# Fitting a minibinder to the edge of a DUF3022 domain

An exposed β-strand poses two chemical problems for a binder. Its backbone needs hydrogen-bond partners in the right register, while its side chains, some greasy and some charged, each need a suitable neighbour. Here an 82-residue minibinder meets such a strand, and the helices beside it, on a DUF3022 domain-containing protein from the Burkholderia cepacia complex. All structures and binding effects described here are computed predictions, not measurements.

Target sequence: MTVMPERSQRVAELEHALAISFPSQSTVVVHADDASGRLTINVSWVRVPSDDDAREWRCSVDMRFDADVIERYATLDTADRLRVRTQLCDRAR

Starting binder: NLSSGFFNFEELGLYELIITVDDEEEVEEVIEEAKELFEEEGIRAYIIARRRGGRLQVVISFQTPMRKFRELKRKLEARRRR

The two are predicted to dock like this:
């Protein structure tokens, strides 16, 4: 079994938590800009009108974080990481 | 580690509302209603009319934070339903 780099593991934790927080028809993409170190998370979905076939919404939301966010997150213990990523998911919904 | 705001982030949504219009005569009315709503909400919107796949559509494109989008969507949906 190959051990993933610490940064990659912490990003995967966030991506997973966000993916299960949104409807299954949503797409969550995590992008880390290697040059700046900034983390951007995009959530995209298309919603079909429930009782009006004449309207369609298309949505894409970017969340842009500070460059050091993953490093700071990685310094937390397991309980604190759970706490803060739960808060993130609550805000993002 | 004590802050409830550990994740500090900027957020911005890119949205399109696509309205299929049955009659060409209604296109200008739909556009004007959209302009009034978005101006009232303080949201800059780009509005076009297009024909695609035999459908006449008004496409409204805009950017806004997610909270403002939810408010706008609720208001728009309330106007159409009673």
């Amino acid at each position: 079994m190959t051990v993933m780099p610490e940064r990659s593991q912490r990003v995967a934790e966030l991506e997973h938590a966000l993916a299960i927080s949104f409807p299954s028809q949503s797409t969550v993409v995590v992008h880390a800009d290697d040059a700046s170190g900034r983390l951007t998370i995009n959530v995209s979905w298309v919603r079909v009108p429930s009782d009006d076939d004449a309207r369609e919404w298309r949505c894409s939301v970017d969340m842009r974080f500070d460059a050091d966010v993953i490093e700071r997150y990685a310094t937390l213990d397991t309980a604190d990481r759970l706490r803060v990523r739960t808060q993130l998911c609550d805000r993002a919904r | 580690n004590l802050s409830s705001g550990f994740f500090n982030f900027e957020e911005l949504g890119l949205y399109e509302l696509i309205i299929t219009v049955d009659d060409e005569e209604e296109v200008e009315e739909v556009i004007e209603e959209a302009k009034e709503l978005f101006e009232e909400e303080g949201i800059r919107a780009y509005i076009i009319a297009r024909r695609r796949g035999g459908r006449l559509q008004v496409v409204i494109s805009f950017q806004t934070p997610m909270r403002k989008f939810r408010e706008l969507k609720r208001k728009l949906e309330a106007r159409r339903r009673r």

In the starting model, the binder's first strand pairs with the target strand running from E56 to F65. Binder F6, F7 and F9, in the preceding loop, reach a patch that includes target F65, V69, Y73, V84 and L88. The binder's second helix lies across target W57, C59 and V61. Every substitution is in the binder, and each trial is built on the best design so far and compared with it.

## Trial 1: F9I and R80V

Given F9I and R80V, the model expects improved binding. In the loop, F9 lies against target M63, F65, L88 and R91, whereas the smaller I9 keeps only R91, and binder M66 now reaches target M63. On the second helix, R80 sits close to target R55, while V80 makes no lasting contact. Relief of that repulsion between positive charges is a plausible explanation, but neither substitution is tested alone. Both are carried forward.

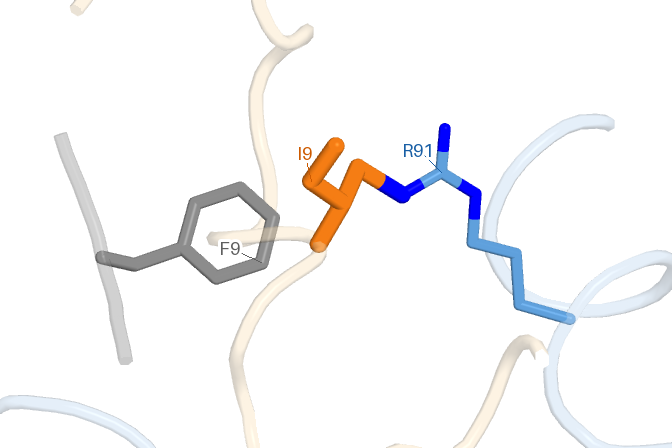
F9I near target R91, with the old binder laid onto the new pose, the old side chain in gray, the new one in orange and target residues in blue. Only one of the repeated predictions is pictured each time, with dashes for its possible hydrogen bonds; the text follows the consensus of the predictions, so the two can differ.

## Trial 2: L14R

The L14R variant is predicted to bind the target better. Binder L14, on the pairing strand, only grazes target S60 in the preceding model. R14 makes a backbone hydrogen bond with S60 and a salt bridge with target D62. The likely benefit is that a long, positive side chain can reach an acid across the strand pair, which leucine has no means of exploiting. R14 stays.

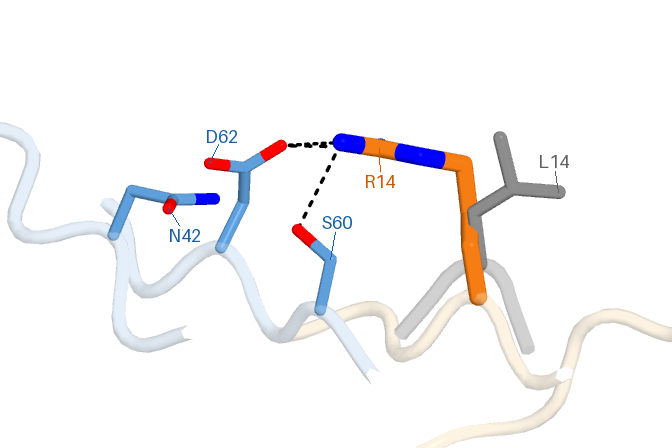
L14R with target N42, S60 and D62, the old binder laid onto the new pose.

## Trial 3: E11M and M66A

Applied to the best design so far, E11M with M66A favors binding in the prediction. Binder E11, on the first strand, only brushes target D62 and M63. M11 settles among target V61, M63, L88, R91 and A92, a largely nonpolar pocket well suited to a flexible, uncharged side chain.

Meanwhile, shortening M66 on the second helix gives up target F22, M63 and A92 and keeps V61. The two methionines cover overlapping ground, so the alanine may make room for M11, though their contributions cannot be separated. Binder E10 loses a salt bridge to target R38 and a backbone bond to R64. Both substitutions are kept.

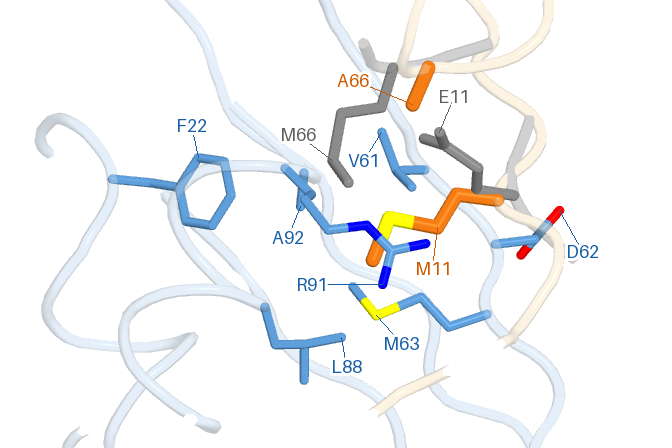
E11M and M66A with target F22, V61, D62, M63, L88, R91 and A92.

## Trial 4: L12W and I43V

Carrying L12W and I43V, the binder is expected to attach about as firmly as before. Strand position 12 bonds to target D62 through its backbone, which tryptophan does as readily as leucine. Loop position 43 has no persistent target contact with either side chain. Neither substitution is retained.

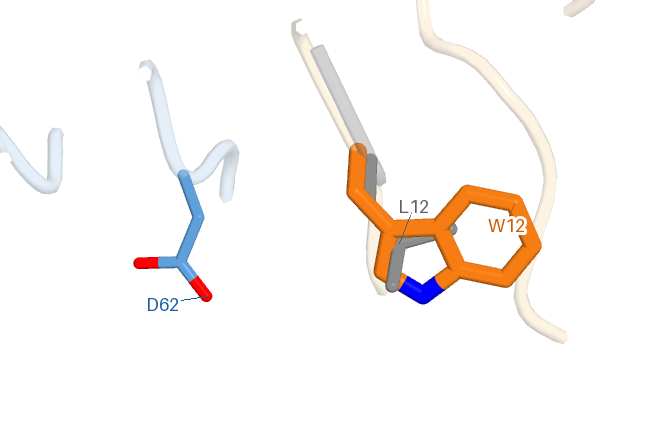
L12W beside target D62.

## Trial 5: M11E and R14L

With M11E and R14L, the predicted interaction suffers badly. Both positions return to their starting residues. E11 forms a salt bridge with target R91 but gives up methionine's fit in the pocket, and L14 keeps the backbone bond to target S60 while losing the bridge to D62. Trial 2 suggests that losing the arginine accounts for part of the cost. With binder position 66 now alanine, the pocket probably also lacks a good substitute for M11. The pair is dropped.

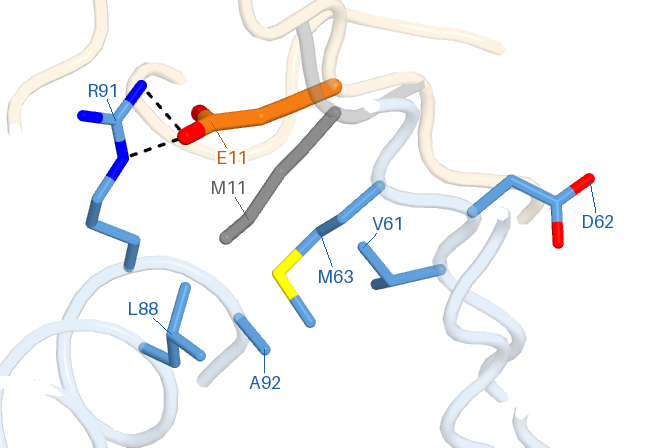
M11E among target V61, D62, M63, L88, R91 and A92.

## Trial 6: M11N and R14H

The computed effect of M11N and R14H on binding is strongly detrimental. Short, polar N11 retains only target M63 from the pocket. H14 preserves the backbone bond to target S60, but histidine is shorter than arginine and mostly uncharged, and the salt bridge to D62 disappears. As in trial 5, backbone pairing alone seems insufficient, although the loss cannot be divided between the two positions. M11 and R14 remain.

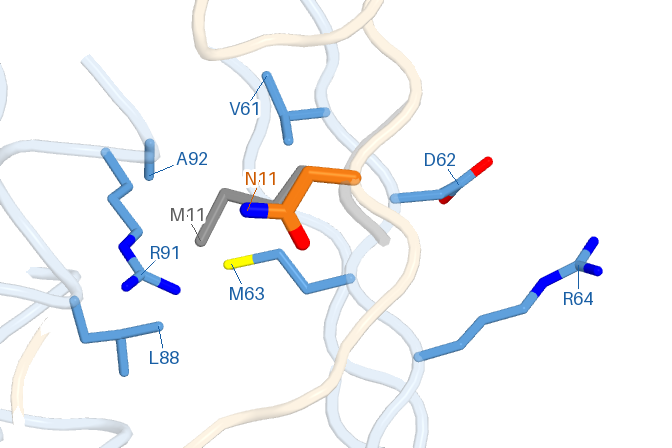
M11N with target V61, D62, M63, R64, L88, R91 and A92.

## Trial 7: Y15P

Given Y15P, the model expects greatly diminished binding. Binder Y15 rests against target W57 and C59 in the middle of the pairing strand. The proline variant yields no reliable bound arrangement, so its contacts cannot be interpreted. Proline lacks an amide hydrogen and restricts the backbone, so it probably disturbs the strand as well as removing the aromatic ring. Tyrosine is kept.

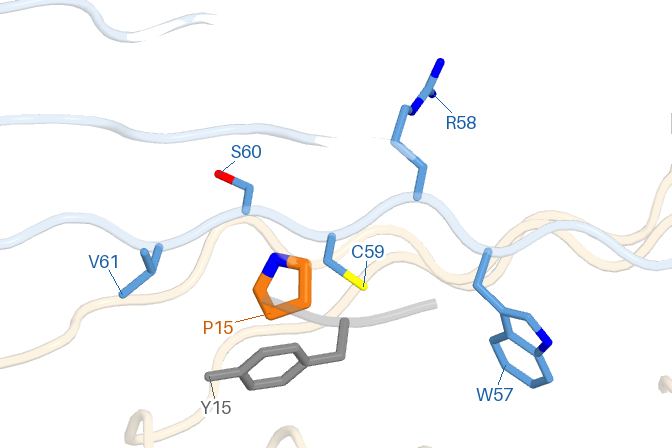
Y15P beside the target strand from W57 to V61.

## Trial 8: S3L and K73R

The variant with S3L and K73R is predicted to bind about the same. Near the binder's N-terminus, S3 has no stable partner, and L3 only skims target V84 and Q87. On the second helix, R73 lies against target W57 as lysine does, but brings its positive charge near target R47. Neither offers an evident advantage, and neither is adopted.

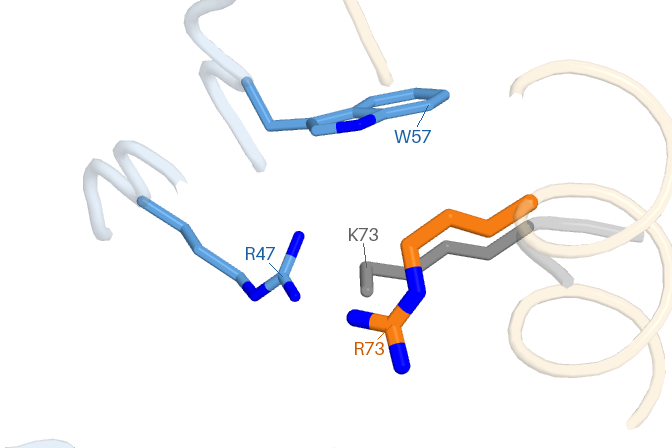
K73R near target R47 and W57.

## Trial 9: E10D and K73R

Applied to the best design so far, E10D with K73R is neutral for predicted binding. Either acid at loop position 10 makes only glancing contact with target D62, M63 and R64. Binder R73 again covers target W57 and approaches R47. Both substitutions preserve charge and roughly the same partners, which probably explains the indifference. The design stays as it is.

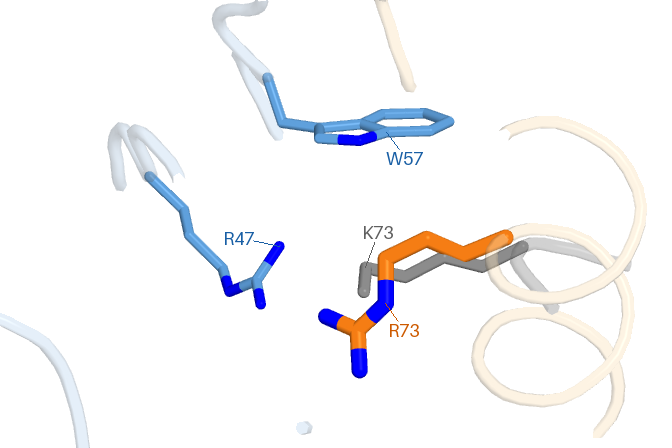
K73R with target W57 and R47.

## Trial 10: F6E

Carrying F6E, the binder is expected to hold on with about equal firmness. F6 lies against target R72, Y73, L76 and V84, while E6 hardly reaches R72. Binder F7 shifts too, gaining target L76 and losing target L14, F65 and L88. Binder I9 picks up target V69, and binder E10 regains its backbone bond to target R64. The loop may be adaptable enough to offset the missing ring. F6E is not carried forward.

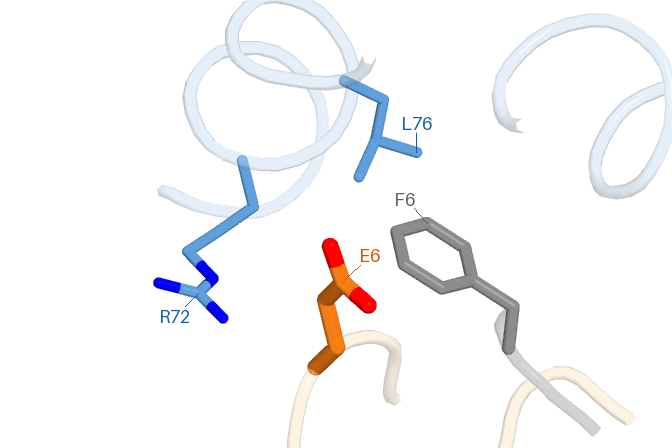
F6E near target R72 and L76, the old binder laid onto the new pose.

## Trial 11: F7L and L12W

With F7L and L12W, the modelled interaction is essentially unaffected. Binder F7 nestles among target L14, F65, V69, Y73, V84 and L88. L7 instead lies against target Q87 and R91, preserving the hydrogen bond between R91 and the backbone, and W12 keeps its backbone bond to target D62. Binder F6 and I9 both gain target V69, which may partly compensate, but the contacts do not fully explain why so much lost burial costs so little. The pair is set aside.

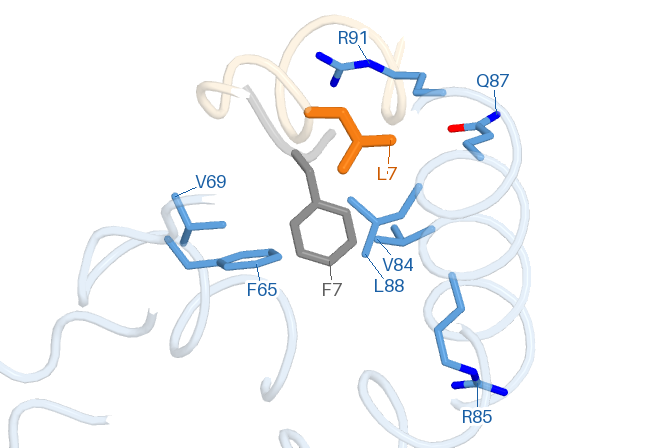
F7L with target F65, V69, V84, R85, Q87, L88 and R91.

## Trial 12: F6E and K73R

The predicted effect of F6E and K73R on binding is neutral. This time binder E6 forms a salt bridge with target R72 in place of the ring's nonpolar contacts, and F7 again moves toward target L76. Binder R73 stays on target W57, near R47. Since F6E scores much the same with or without that bridge, this ion pair seems to add little. Neither substitution is kept.

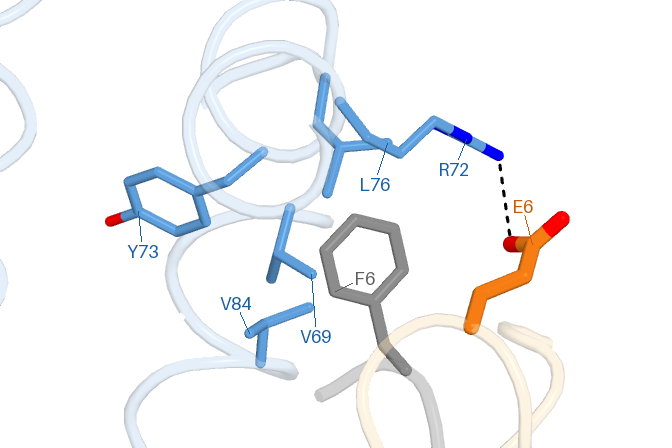
F6E with target V69, R72, Y73, L76 and V84.

## Trial 13: I19V and K73R

Given I19V and K73R, the model expects largely unaltered binding. Toward the end of the pairing strand, binder I19 grazes target R55 and V19 grazes A54, so little is at stake there. Binder R73 now touches target R47 as well as W57, with any benefit perhaps offset by their like charges. The best design so far is unchanged.

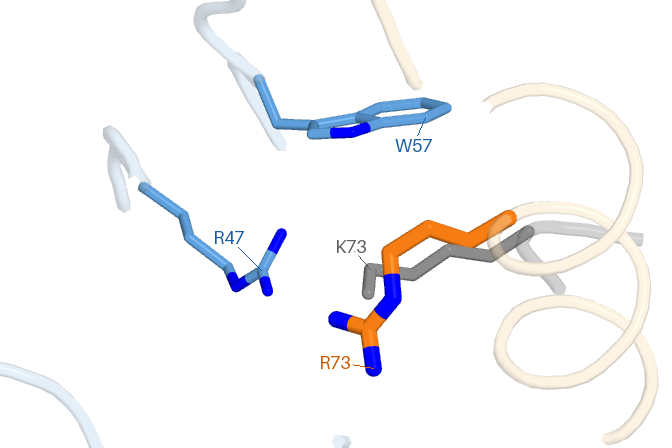
K73R against target R47 and W57.

## Trial 14: S3L

The S3L variant is predicted to bind the target about as well as before. Unlike serine, L3 here lies against target Q87, L88 and R91 and makes a backbone hydrogen bond to Q87. However, binder F7 loses target L14, F65 and L88. The loop appears to be exchanging one set of contacts for another, and serine stays.

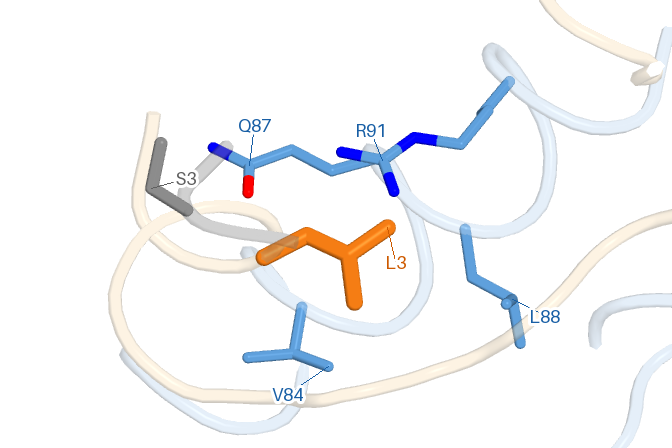
S3L with target V84, Q87, L88 and R91, the old binder laid onto the new pose.

## Trial 15: Y15F

Applied to the best design so far, Y15F disfavors binding in the prediction. F15 lies against target W57 and C59 just as tyrosine does. Elsewhere, binder M11 loses target V61, and binder E77 loses a backbone hydrogen bond with target R55. The hydroxyl is the only chemical difference, so it may help seat the ring or its neighbours, but no identified hydroxyl contact explains the result. Y15 is retained.

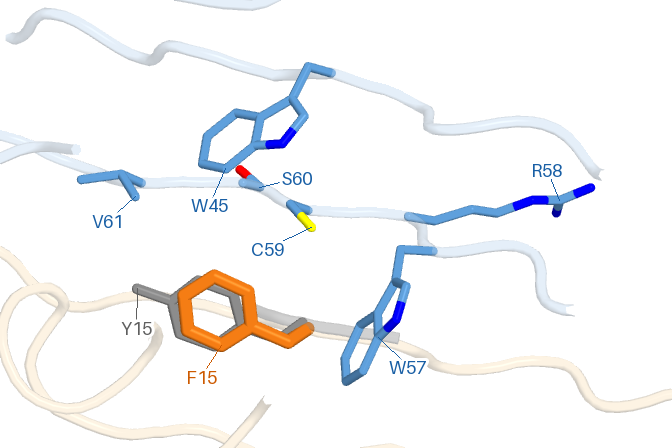
Y15F with target W45, W57, R58, C59, S60 and V61.

## Trial 16: L17E and E77D

Carrying L17E and E77D, the binder is expected to attach with much the same firmness. On the strand, L17 rests against target R55 and W57. E17 forms a salt bridge with R55 and both touches and hydrogen-bonds to W57. On the helix, D77 also forms a salt bridge with R55, but gives up E77's hydrogen bonds involving R55 and W57. The new ion pairs may only repay the lost contacts and the cost of shedding water. Neither is adopted.

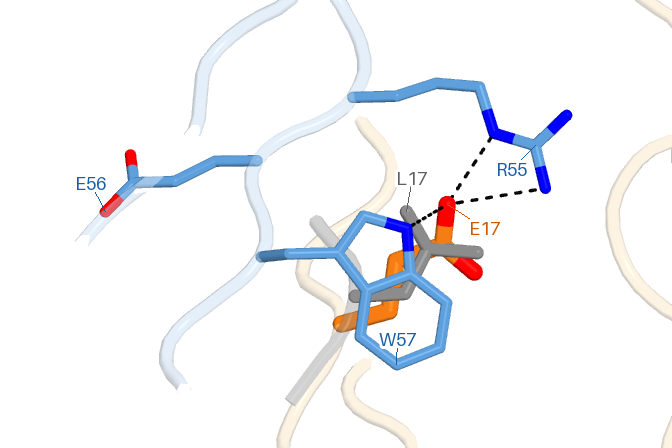
L17E beside target R55, E56 and W57.

## Trial 17: L12W

The predicted interaction between the target and the L12W variant is about unchanged. Alone, as in trials 4 and 11, W12 keeps the backbone bond to target D62 and its large ring finds no target partner. This position seems to serve through its backbone, and leucine stays.

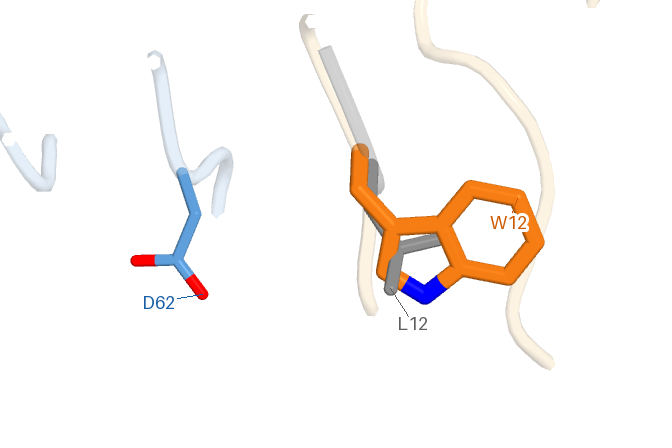
L12W next to target D62.

## Trial 18: E10D

The computed effect of E10D on binding is neutral. Where E10 only brushes the target strand, D10 makes a backbone hydrogen bond with target R64. Glutamate makes that same bond in several other trials, so it probably reflects loop movement more than any virtue of aspartate. E10 is kept.

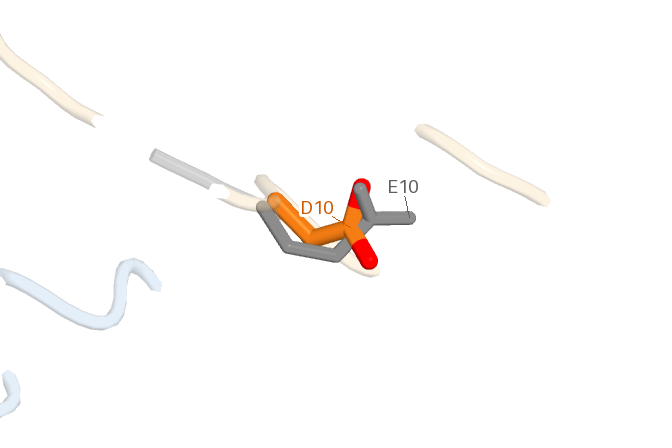
E10D, with no target residue close enough to be drawn.

## Trial 19: V80T

Given V80T, the model expects binding to stay about the same. V80, on the second helix, has no regular partner, and the similarly sized T80 only grazes target R55. Adding a hydroxyl at this margin appears to matter little, and valine remains.

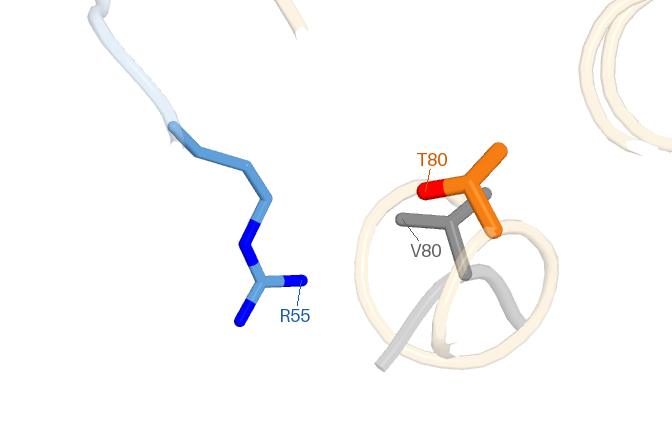
V80T near target R55.

## The resulting design

The best design overall comes from trial 3 and carries F9I, E11M, L14R, M66A and R80V. It is predicted to bind far better than the starting design, with a confidently modelled interface.

Final binder: NLSSGFFNIEMLGRYELIITVDDEEEVEEVIEEAKELFEEEGIRAYIIARRRGGRLQVVISFQTPARKFRELKRKLEARVRR

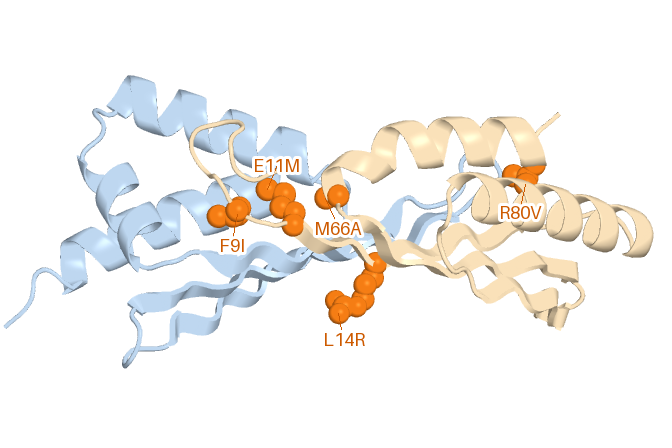
The whole final complex, with the target pale blue, the binder pale orange and the side chains that differ from the start as orange spheres.

## What this target wants from a binder

The predictions favor an unbroken strand, with binder positions 12, 14, 16 and 18 pairing with the backbones of target D62, S60, R58 and E56. Along it, they favor arginine at 14 to reach target D62, and tyrosine at 15 against target W57 and C59. They also favor methionine at 11 in the pocket around target V61, M63, L88 and A92, with alanine at binder 66, though these two are never tested apart from other substitutions.

Binder F62, F69, K73 and L76 complete the cover over target W57, and of these only K73 is varied, with arginine tolerated. Binder F6 and F7 make broad nonpolar contacts, yet the loop absorbs the replacement of either. Positions 3, 10, 12 and 19 also accept the alternatives tried.

The predictions argue against proline at 15, against removing its hydroxyl, and against combining a polar residue at 11 with loss of the arginine at 14. An uncharged residue at 80, near target R55, is a reasonable choice on less direct evidence. Extra contacts and salt bridges at the margins bring no clear predicted gain.